Researcher: The surface to be covered is a helix with exposed leucine and methionine side chains, together with nearby strands and loops, dotted with acidic residues. It belongs to Rof, a transcriptional antiterminator from Gammaproteobacteria.

The target sequence is: MSSNDYQPISCDLHSEYELLAMHRKPVTVQYLDDQGAEQHFQGIIKDLVTRDGAEYMQLEGEDGTLEVRLDRIERVRKH

The starting minibinder, of 76 residues, is: ESLEFFEELDLEEFEAFLRRFRERFRREREGPAFERFKRRFLRLLELFERVVEGKPEEWREAFKEFIEEIRRELRR

Predicted starting complex, target first:
Amino acid sequence: MSSNDYQPISCDLHSEYELLAMHRKPVTVQYLDDQGAEQHFQGIIKDLVTRDGAEYMQLEGEDGTLEVRLDRIERVRKH
Amino acid sequence: ESLEFFEELDLEEFEAFLRRFRERFRREREGPAFERFKRRFLRLLELFERVVEGKPEEWREAFKEFIEEIRRELRR
């Protein structure tokens, strides 16, 4: 799995995601999947991790878990 | 904005976050993307410094202890 096309997000945006993870409030994440289609996931941000040079958001919700690359996230909305 | 976010946290939640972030720091310290992680981390520290200025002493003490632990990790 190559992450060579990952485009790092800004430090300010990353800090917003870290703060959301700390707050542990439910969010809805709008993101693009591997097919380029828009998807939504409701849950709590569990962690931000780095793997193979790319950064990911890990979420846990009632419908399971999600791991999504930060540069594929279009919007994160707090509930 | 970011400071308003911290008004909703209590001390226990803040301390729990510092512990989780310390563990993340240890994971990233030896990783290939540490320089990027360090820049992101330093930016977040600026926010924390502003937050603890307006909080009771216990918040500043928790943050100070966290910073000392990070400094020890960097000296390894």
């Amino acid at each position: 799995m190559s992450s060579n096309d990952y485009q790092p997000i800004s430090c300010d945006l990353h800090s917003e995601y870290e703060l959301l993870a700390m707050h542990r409030k439910p969010v809805t994440v709008q993101y693009l999947d591997d097919q380029g289609a828009e998807q939504h996931f409701q849950g709590i941000i569990k962690d931000l991790v780095t793997r193979d040079g790319a950064e990911y958001m890990q979420l846990e919700g009632e419908d399971g878990t999600l791991e999504v690359r930060l540069d594929r996230i279009e919007r994160v909305r707090k509930h | 904005e970011s400071l308003e976010f911290f008004e909703e946290l209590d001390l226990e939640e803040f301390e729990a976050f510092l512990r989780r972030f310390r563990e993340r720091f240890r994971r990233e310290r030896e990783g290939p993307a540490f320089e990027r992680f360090k820049r992101r981390f330093l930016r977040l520290l600026e926010l924390f410094e502003r937050v603890v200025e307006g909080k009771p002493e216990e918040w500043r003490e928790a943050f100070k202890e966290f910073i000392e632990e990070i400094r020890r990790e960097l000296r390894r």

Modeller: Every structure and binding outcome here comes from prediction, and none is measured. Each mutant is made from, and compared with, the best binder so far, called the working design.

Researcher: Is a mutant with E57->G, W59->Y and E73->I a tighter or a looser binder?

Modeller: Neither; predicted affinity is about the same, so the working design stays. All three positions lie in the binder's fourth helix and make no lasting contact with the target, before or after.

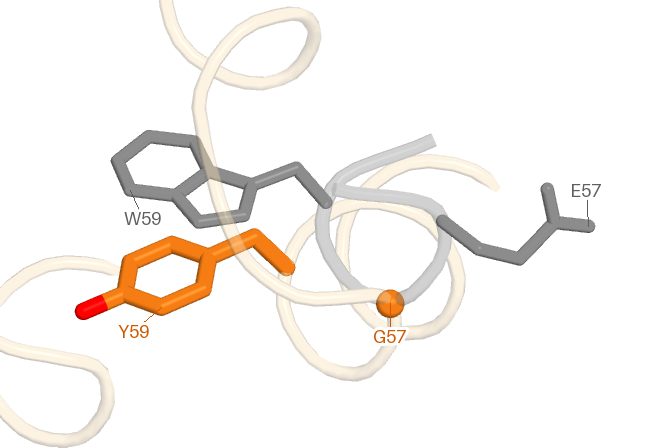
E57->G and W59->Y, with old side chains gray and new ones orange; target residues, blue in close-ups, are too distant to appear. Here and below, any dashes link polar atoms that lie close in one sampled model; some don't hold up in repeat predictions, and the text doesn't count them.

Researcher: True or false: E30->R would outperform the working design.

Modeller: False, they are predicted to tie, and it is not kept. Neither side chain at this second-helix position engages the target steadily, and the contacts that shift elsewhere bring no net benefit.

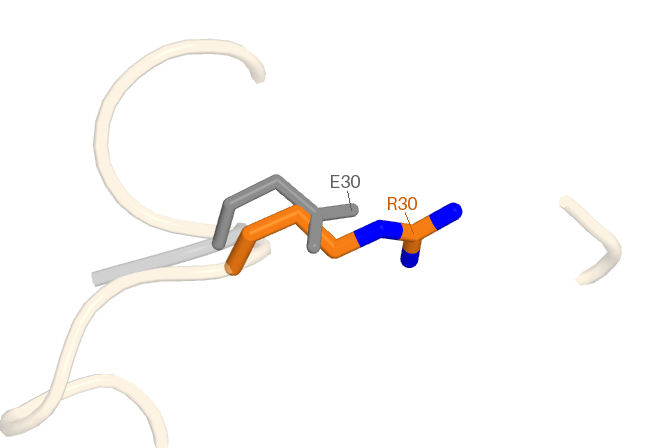
E30->R, with no target residue near enough to draw.

Researcher: Up, down or flat: binding after L9->F?

Modeller: Flat, in the prediction, so leucine stays. Both hydrophobic side chains reach from the loop after the first helix to target M22 and H23, and the ring finds no new partner.

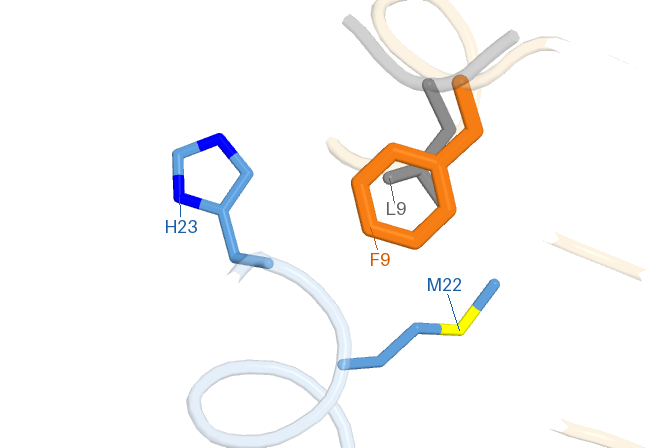
L9->F beside target M22 and H23.

Researcher: In what direction, if any, would E8->F with R36->Q move binding?

Modeller: Downward, as computed, and both are dropped. In the binder's first helix, E8 forms a salt bridge with target K25; in its third, R36 pairs with target E55. Neutral replacements cannot keep those bridges, which may explain the loss, but the mutant cannot be placed reliably on the target.

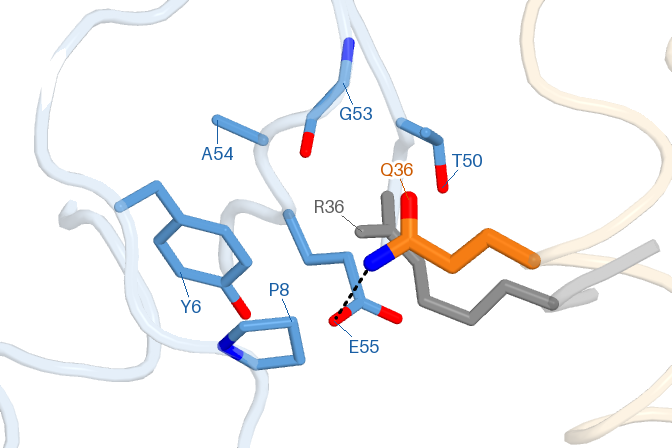
R36->Q with target Y6, P8, T50, G53, A54 and E55.

Researcher: Are F5->L and L9->D together predicted to strengthen or weaken binding?

Modeller: Predicted to weaken it, so neither is kept. Binder F5, in the first helix, and L9 cover target M22 and H23, with F5 also reaching target L19. The new arrangement is uncertain, though a smaller side chain and an added charge plausibly suit this largely nonpolar patch less well.

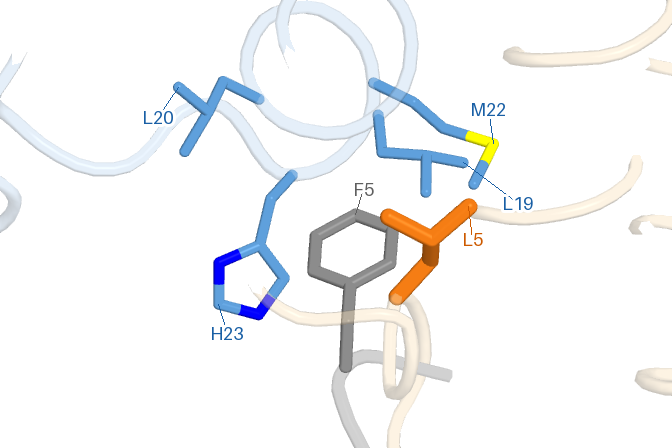
F5->L laid onto the earlier pose, with target L19, L20, M22 and H23.

Researcher: Would S2->Y be a gain or a loss?

Modeller: Neither one, by prediction, and serine stays. Near the binder's N-terminus, serine only grazes target L19, while tyrosine rests against target E16 and L19. Binder R24 meanwhile loses its packing against target L48, perhaps offsetting that.

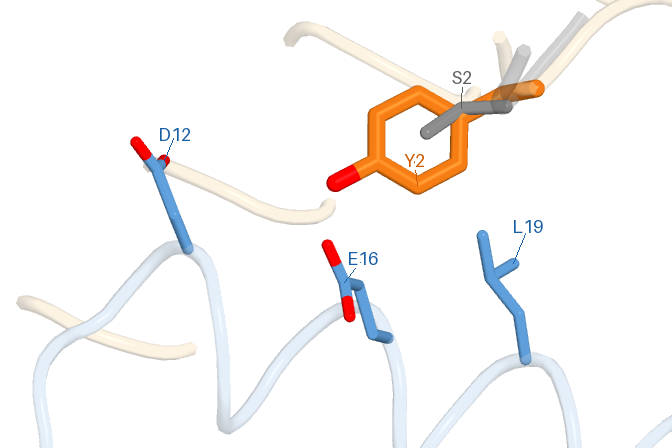
S2->Y near target D12, E16 and L19.

Researcher: Does F6->W with R40->W give a tighter or a looser binder?

Modeller: Looser, as modelled, and both are discarded. First-helix F6 lies against target L19 and M22. Third-helix R40 pairs with target E55 and hydrogen-bonds to the backbone of target I9. Tryptophan adds bulk at one site and removes charge at the other; either could matter, and no dependable pose emerges.

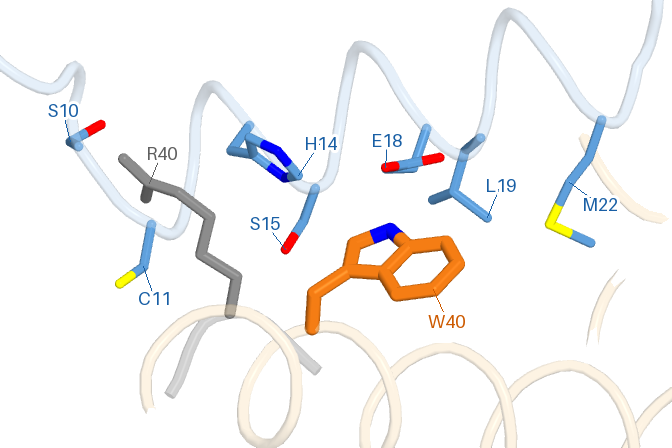
R40->W with target S10, C11, H14, S15, E18, L19 and M22.

Researcher: True or false: F17->Y with F48->L would outperform the working design.

Modeller: True, it is predicted to, and both are carried forward. In the second helix, tyrosine keeps the ring's contact with target M22, and its hydroxyl allows a hydrogen bond to target E18. In the third, leucine only brushes target M22, where phenylalanine packed. The new bond is an appealing explanation, but neither substitution is tested alone.

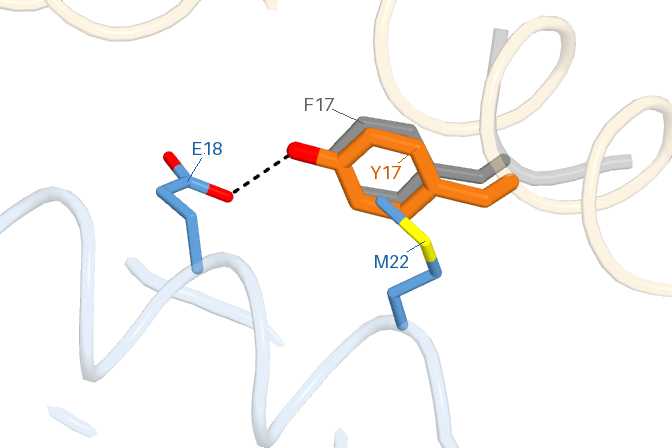
F17->Y beside target E18 and M22.

Researcher: Is binding up, down or flat after the binder's R24->K?

Modeller: Up, by prediction, and lysine joins the working design. Both residues reach from the second helix to form salt bridges with target E18 and D47 and a hydrogen bond to the backbone of target L48. A positive charge suits this acidic site, but the contacts do not explain the preference for lysine.

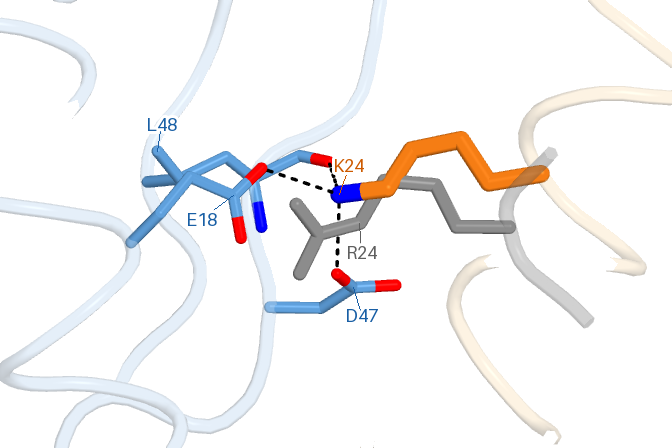
R24->K with target E18, D47 and L48.

Researcher: Which way, if any, would R36->Y move binding?

Modeller: Sharply downward in the prediction, so it is dropped. Tyrosine still lies against target E55 and hydrogen-bonds to it, but loses arginine's salt bridge there and its bond to the backbone of target G53. A bulky, rigid ring may be a poor substitute at this polar site.

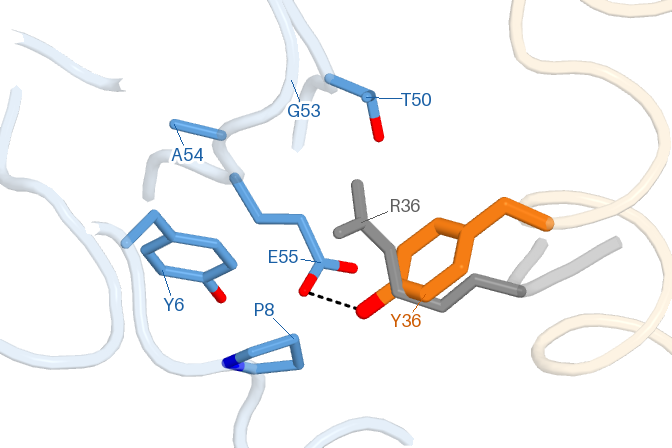
R36->Y with target Y6, P8, T50, G53, A54 and E55.

Researcher: Should E8->I with K24->M strengthen or weaken binding?

Modeller: They are predicted to weaken it greatly, and neither is kept. Binder E8 pairs with target K25, and binder K24 with target E18 and D47. The mutant has no trustworthy placement, but hydrophobic replacements cannot form those salt bridges, a likely cost.

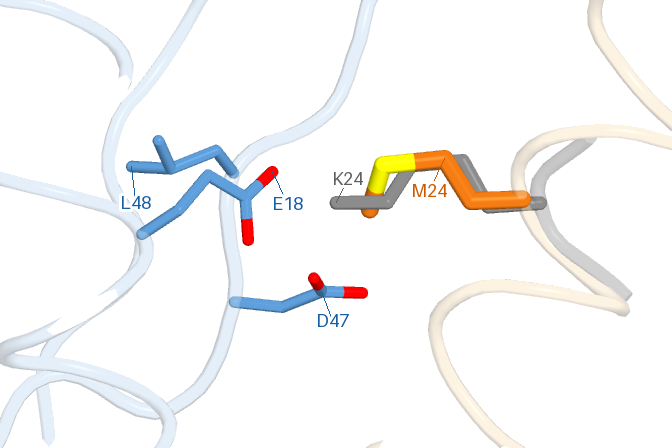
K24->M laid onto the earlier pose, with target E18, D47 and L48.

Researcher: Would F5->L, K24->R and R43->S together be a gain or a loss?

Modeller: A predicted loss, so the working design stands. Leucine keeps much of the packing of F5 but loses a backbone hydrogen bond to target H23. Third-helix serine still touches target C11, without the salt bridge from R43 to target D12. Arginine at 24 keeps its bridges, yet reverses a favorable substitution. Any of the three could contribute.

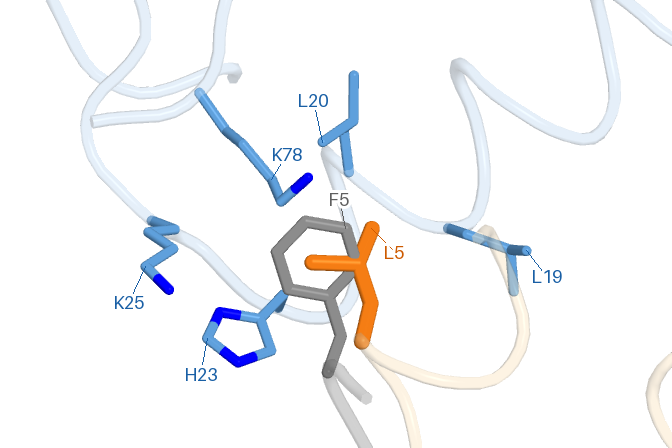
F5->L with target L19, L20, H23, K25 and K78.

Researcher: Is the mutant with E1->S, F6->L and R36->N tighter or looser?

Modeller: Tighter, as computed, and all three are adopted. Asparagine trades arginine's salt bridge for hydrogen bonds to target T50 and E55, so charge at 36 appears dispensable in this combination. Leucine keeps target L19 but gives up M22 and H23, and S1 skims target K78, where glutamate had no steady partner. Binder S2 and L3 also gain contacts with target E16. The credit cannot be divided among the substitutions.

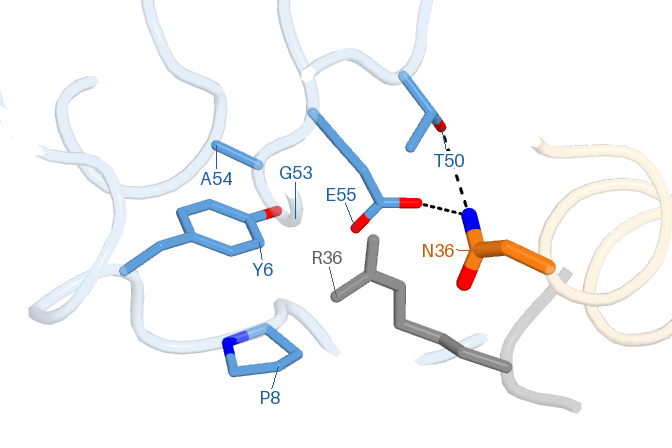
R36->N with target Y6, P8, T50, G53, A54 and E55.

Researcher: True or false: K24->R with F37->Y would beat the working design.

Modeller: False, it is predicted to fall far short, and is set aside. Arginine keeps both salt bridges but loses lysine's hydrogen bond to the backbone of target L48. In the third helix, either ring at 37 scarcely reaches target E18. This fits the earlier preference for lysine, though the contacts hardly account for so large a drop.

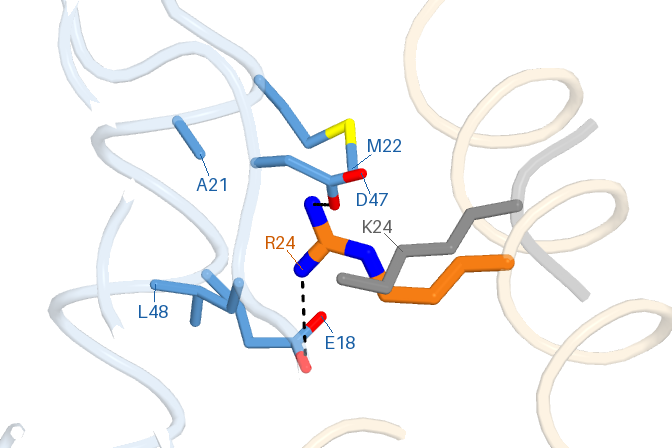
K24->R with target E18, A21, M22, D47 and L48.

Researcher: Up, down or flat after F37->I and R43->E?

Modeller: Far down, by prediction, so both are dropped. Binder F37 only grazes target E18, whereas R43 pairs with target D12. Glutamate there would probably repel the aspartate, but the mutant's pose is unresolved, and isoleucine may contribute too.

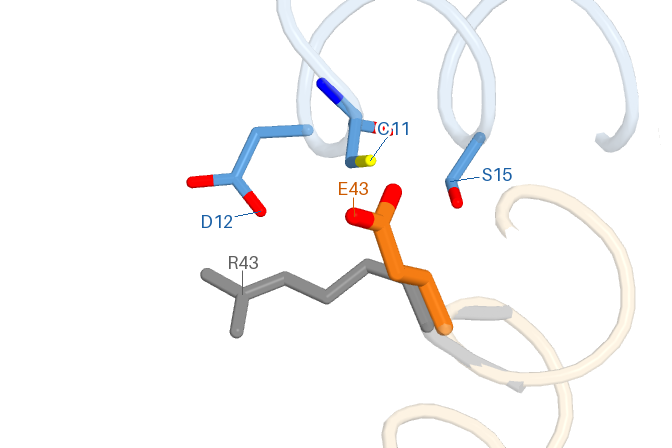
R43->E laid onto the earlier pose, with target C11, D12 and S15.

Researcher: In what direction, if any, would S2->T move binding?

Modeller: Steeply downward, as modelled, so serine stays. Serine hydrogen-bonds to target E16 and, through its backbone, to target K78. Threonine instead leans against target E16 and L19, and binder L3 loses contact with both. Its extra methyl group may disturb the local fit. Tyrosine was tolerated here, but in a design that lacked those hydrogen bonds.

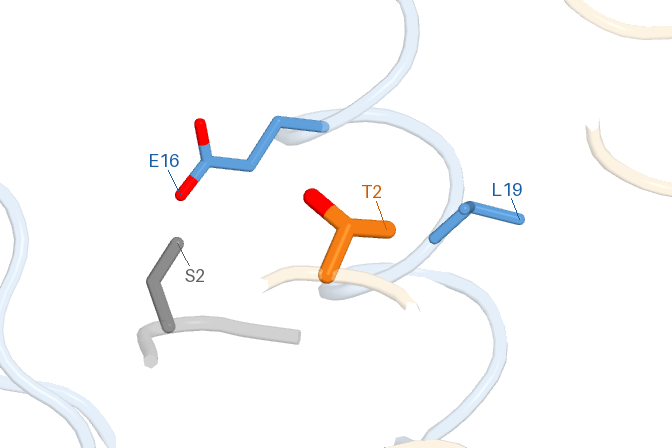
S2->T with target E16 and L19, the old binder laid onto the new pose.

Researcher: Is F21->M expected to strengthen or weaken binding?

Modeller: Expected to strengthen it, and it enters the working design. Second-helix phenylalanine touches target E18, L19 and M22; methionine touches only M22, while binder L44 gains contact with target E18. A flexible chain may let the helices settle better, though contacts are also lost elsewhere and the cause is unclear.

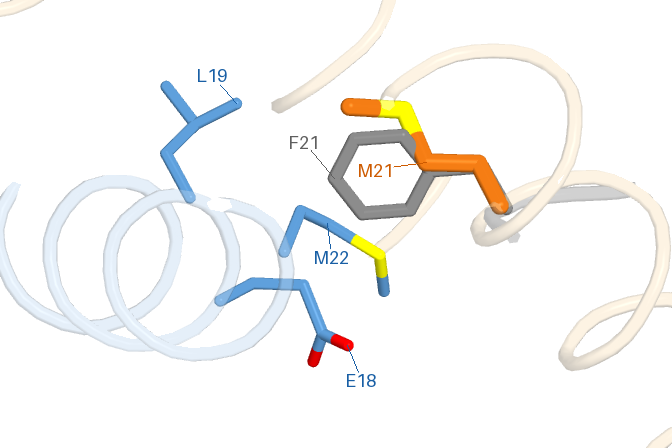
F21->M beside target E18, L19 and M22.

Researcher: Would R40->H be a gain or a loss?

Modeller: A large predicted loss, so arginine stays. It hydrogen-bonds to the backbone of target I9 and S10 and forms a salt bridge with target E55. Histidine touches target C11 and H14 and hydrogen-bonds to E55, but loses the backbone bonds and the bridge. It probably lacks the necessary reach and charge, consistent with the earlier mutant carrying tryptophan here.

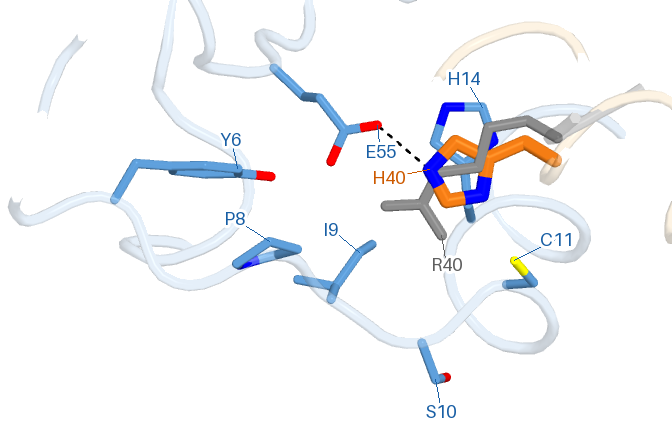
R40->H with target Y6, P8, I9, S10, C11, H14 and E55.

Researcher: Which design is best overall?

Modeller: The one carrying E1->S, F6->L, F17->Y, F21->M, R24->K, R36->N and F48->L. It is predicted to bind far better than the start, with a confidently modelled interface.

Its sequence is: SSLEFLEELDLEEFEAYLRRMREKFRREREGPAFENFKRRFLRLLELLERVVEGKPEEWREAFKEFIEEIRRELRR

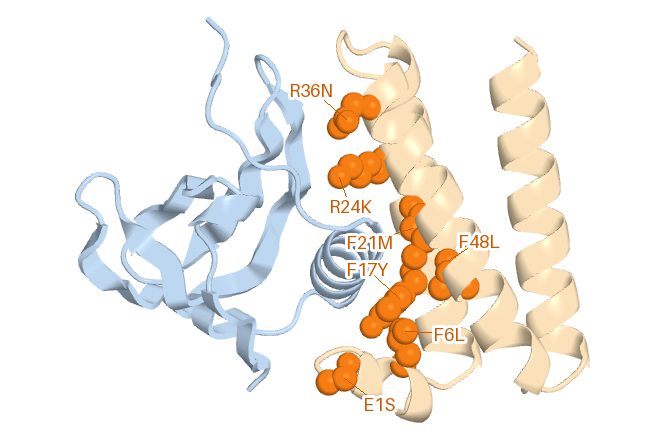
The final complex, with the target pale blue, the binder pale orange and side chains that differ from the start as orange spheres.

Researcher: What does this target want from a binder?

Modeller: The predictions favor hydrophobic cover for its helix: binder L3, F5 and L44 over target L19, and binder Y17 and M21 over target M22. In the final design, the hydrogen bond from Y17 goes to target H23. Around that patch, they favor positive side chains facing acids: binder K24 at target E18 and D47, R27 at target D47, R40 at target E55, and R43 at target D12. Small polar residues complete the rim, with binder S2 bonding to target E16 and N36 to target T50 and E55.

Single substitutions in the binder favor lysine over arginine at 24 and methionine over phenylalanine at 21, and argue against threonine at 2, tyrosine at 36 and histidine at 40. Less directly, the combined mutants suggest avoiding an acid beside the hydrophobic patch, or the loss of positive charge at 24 or 43.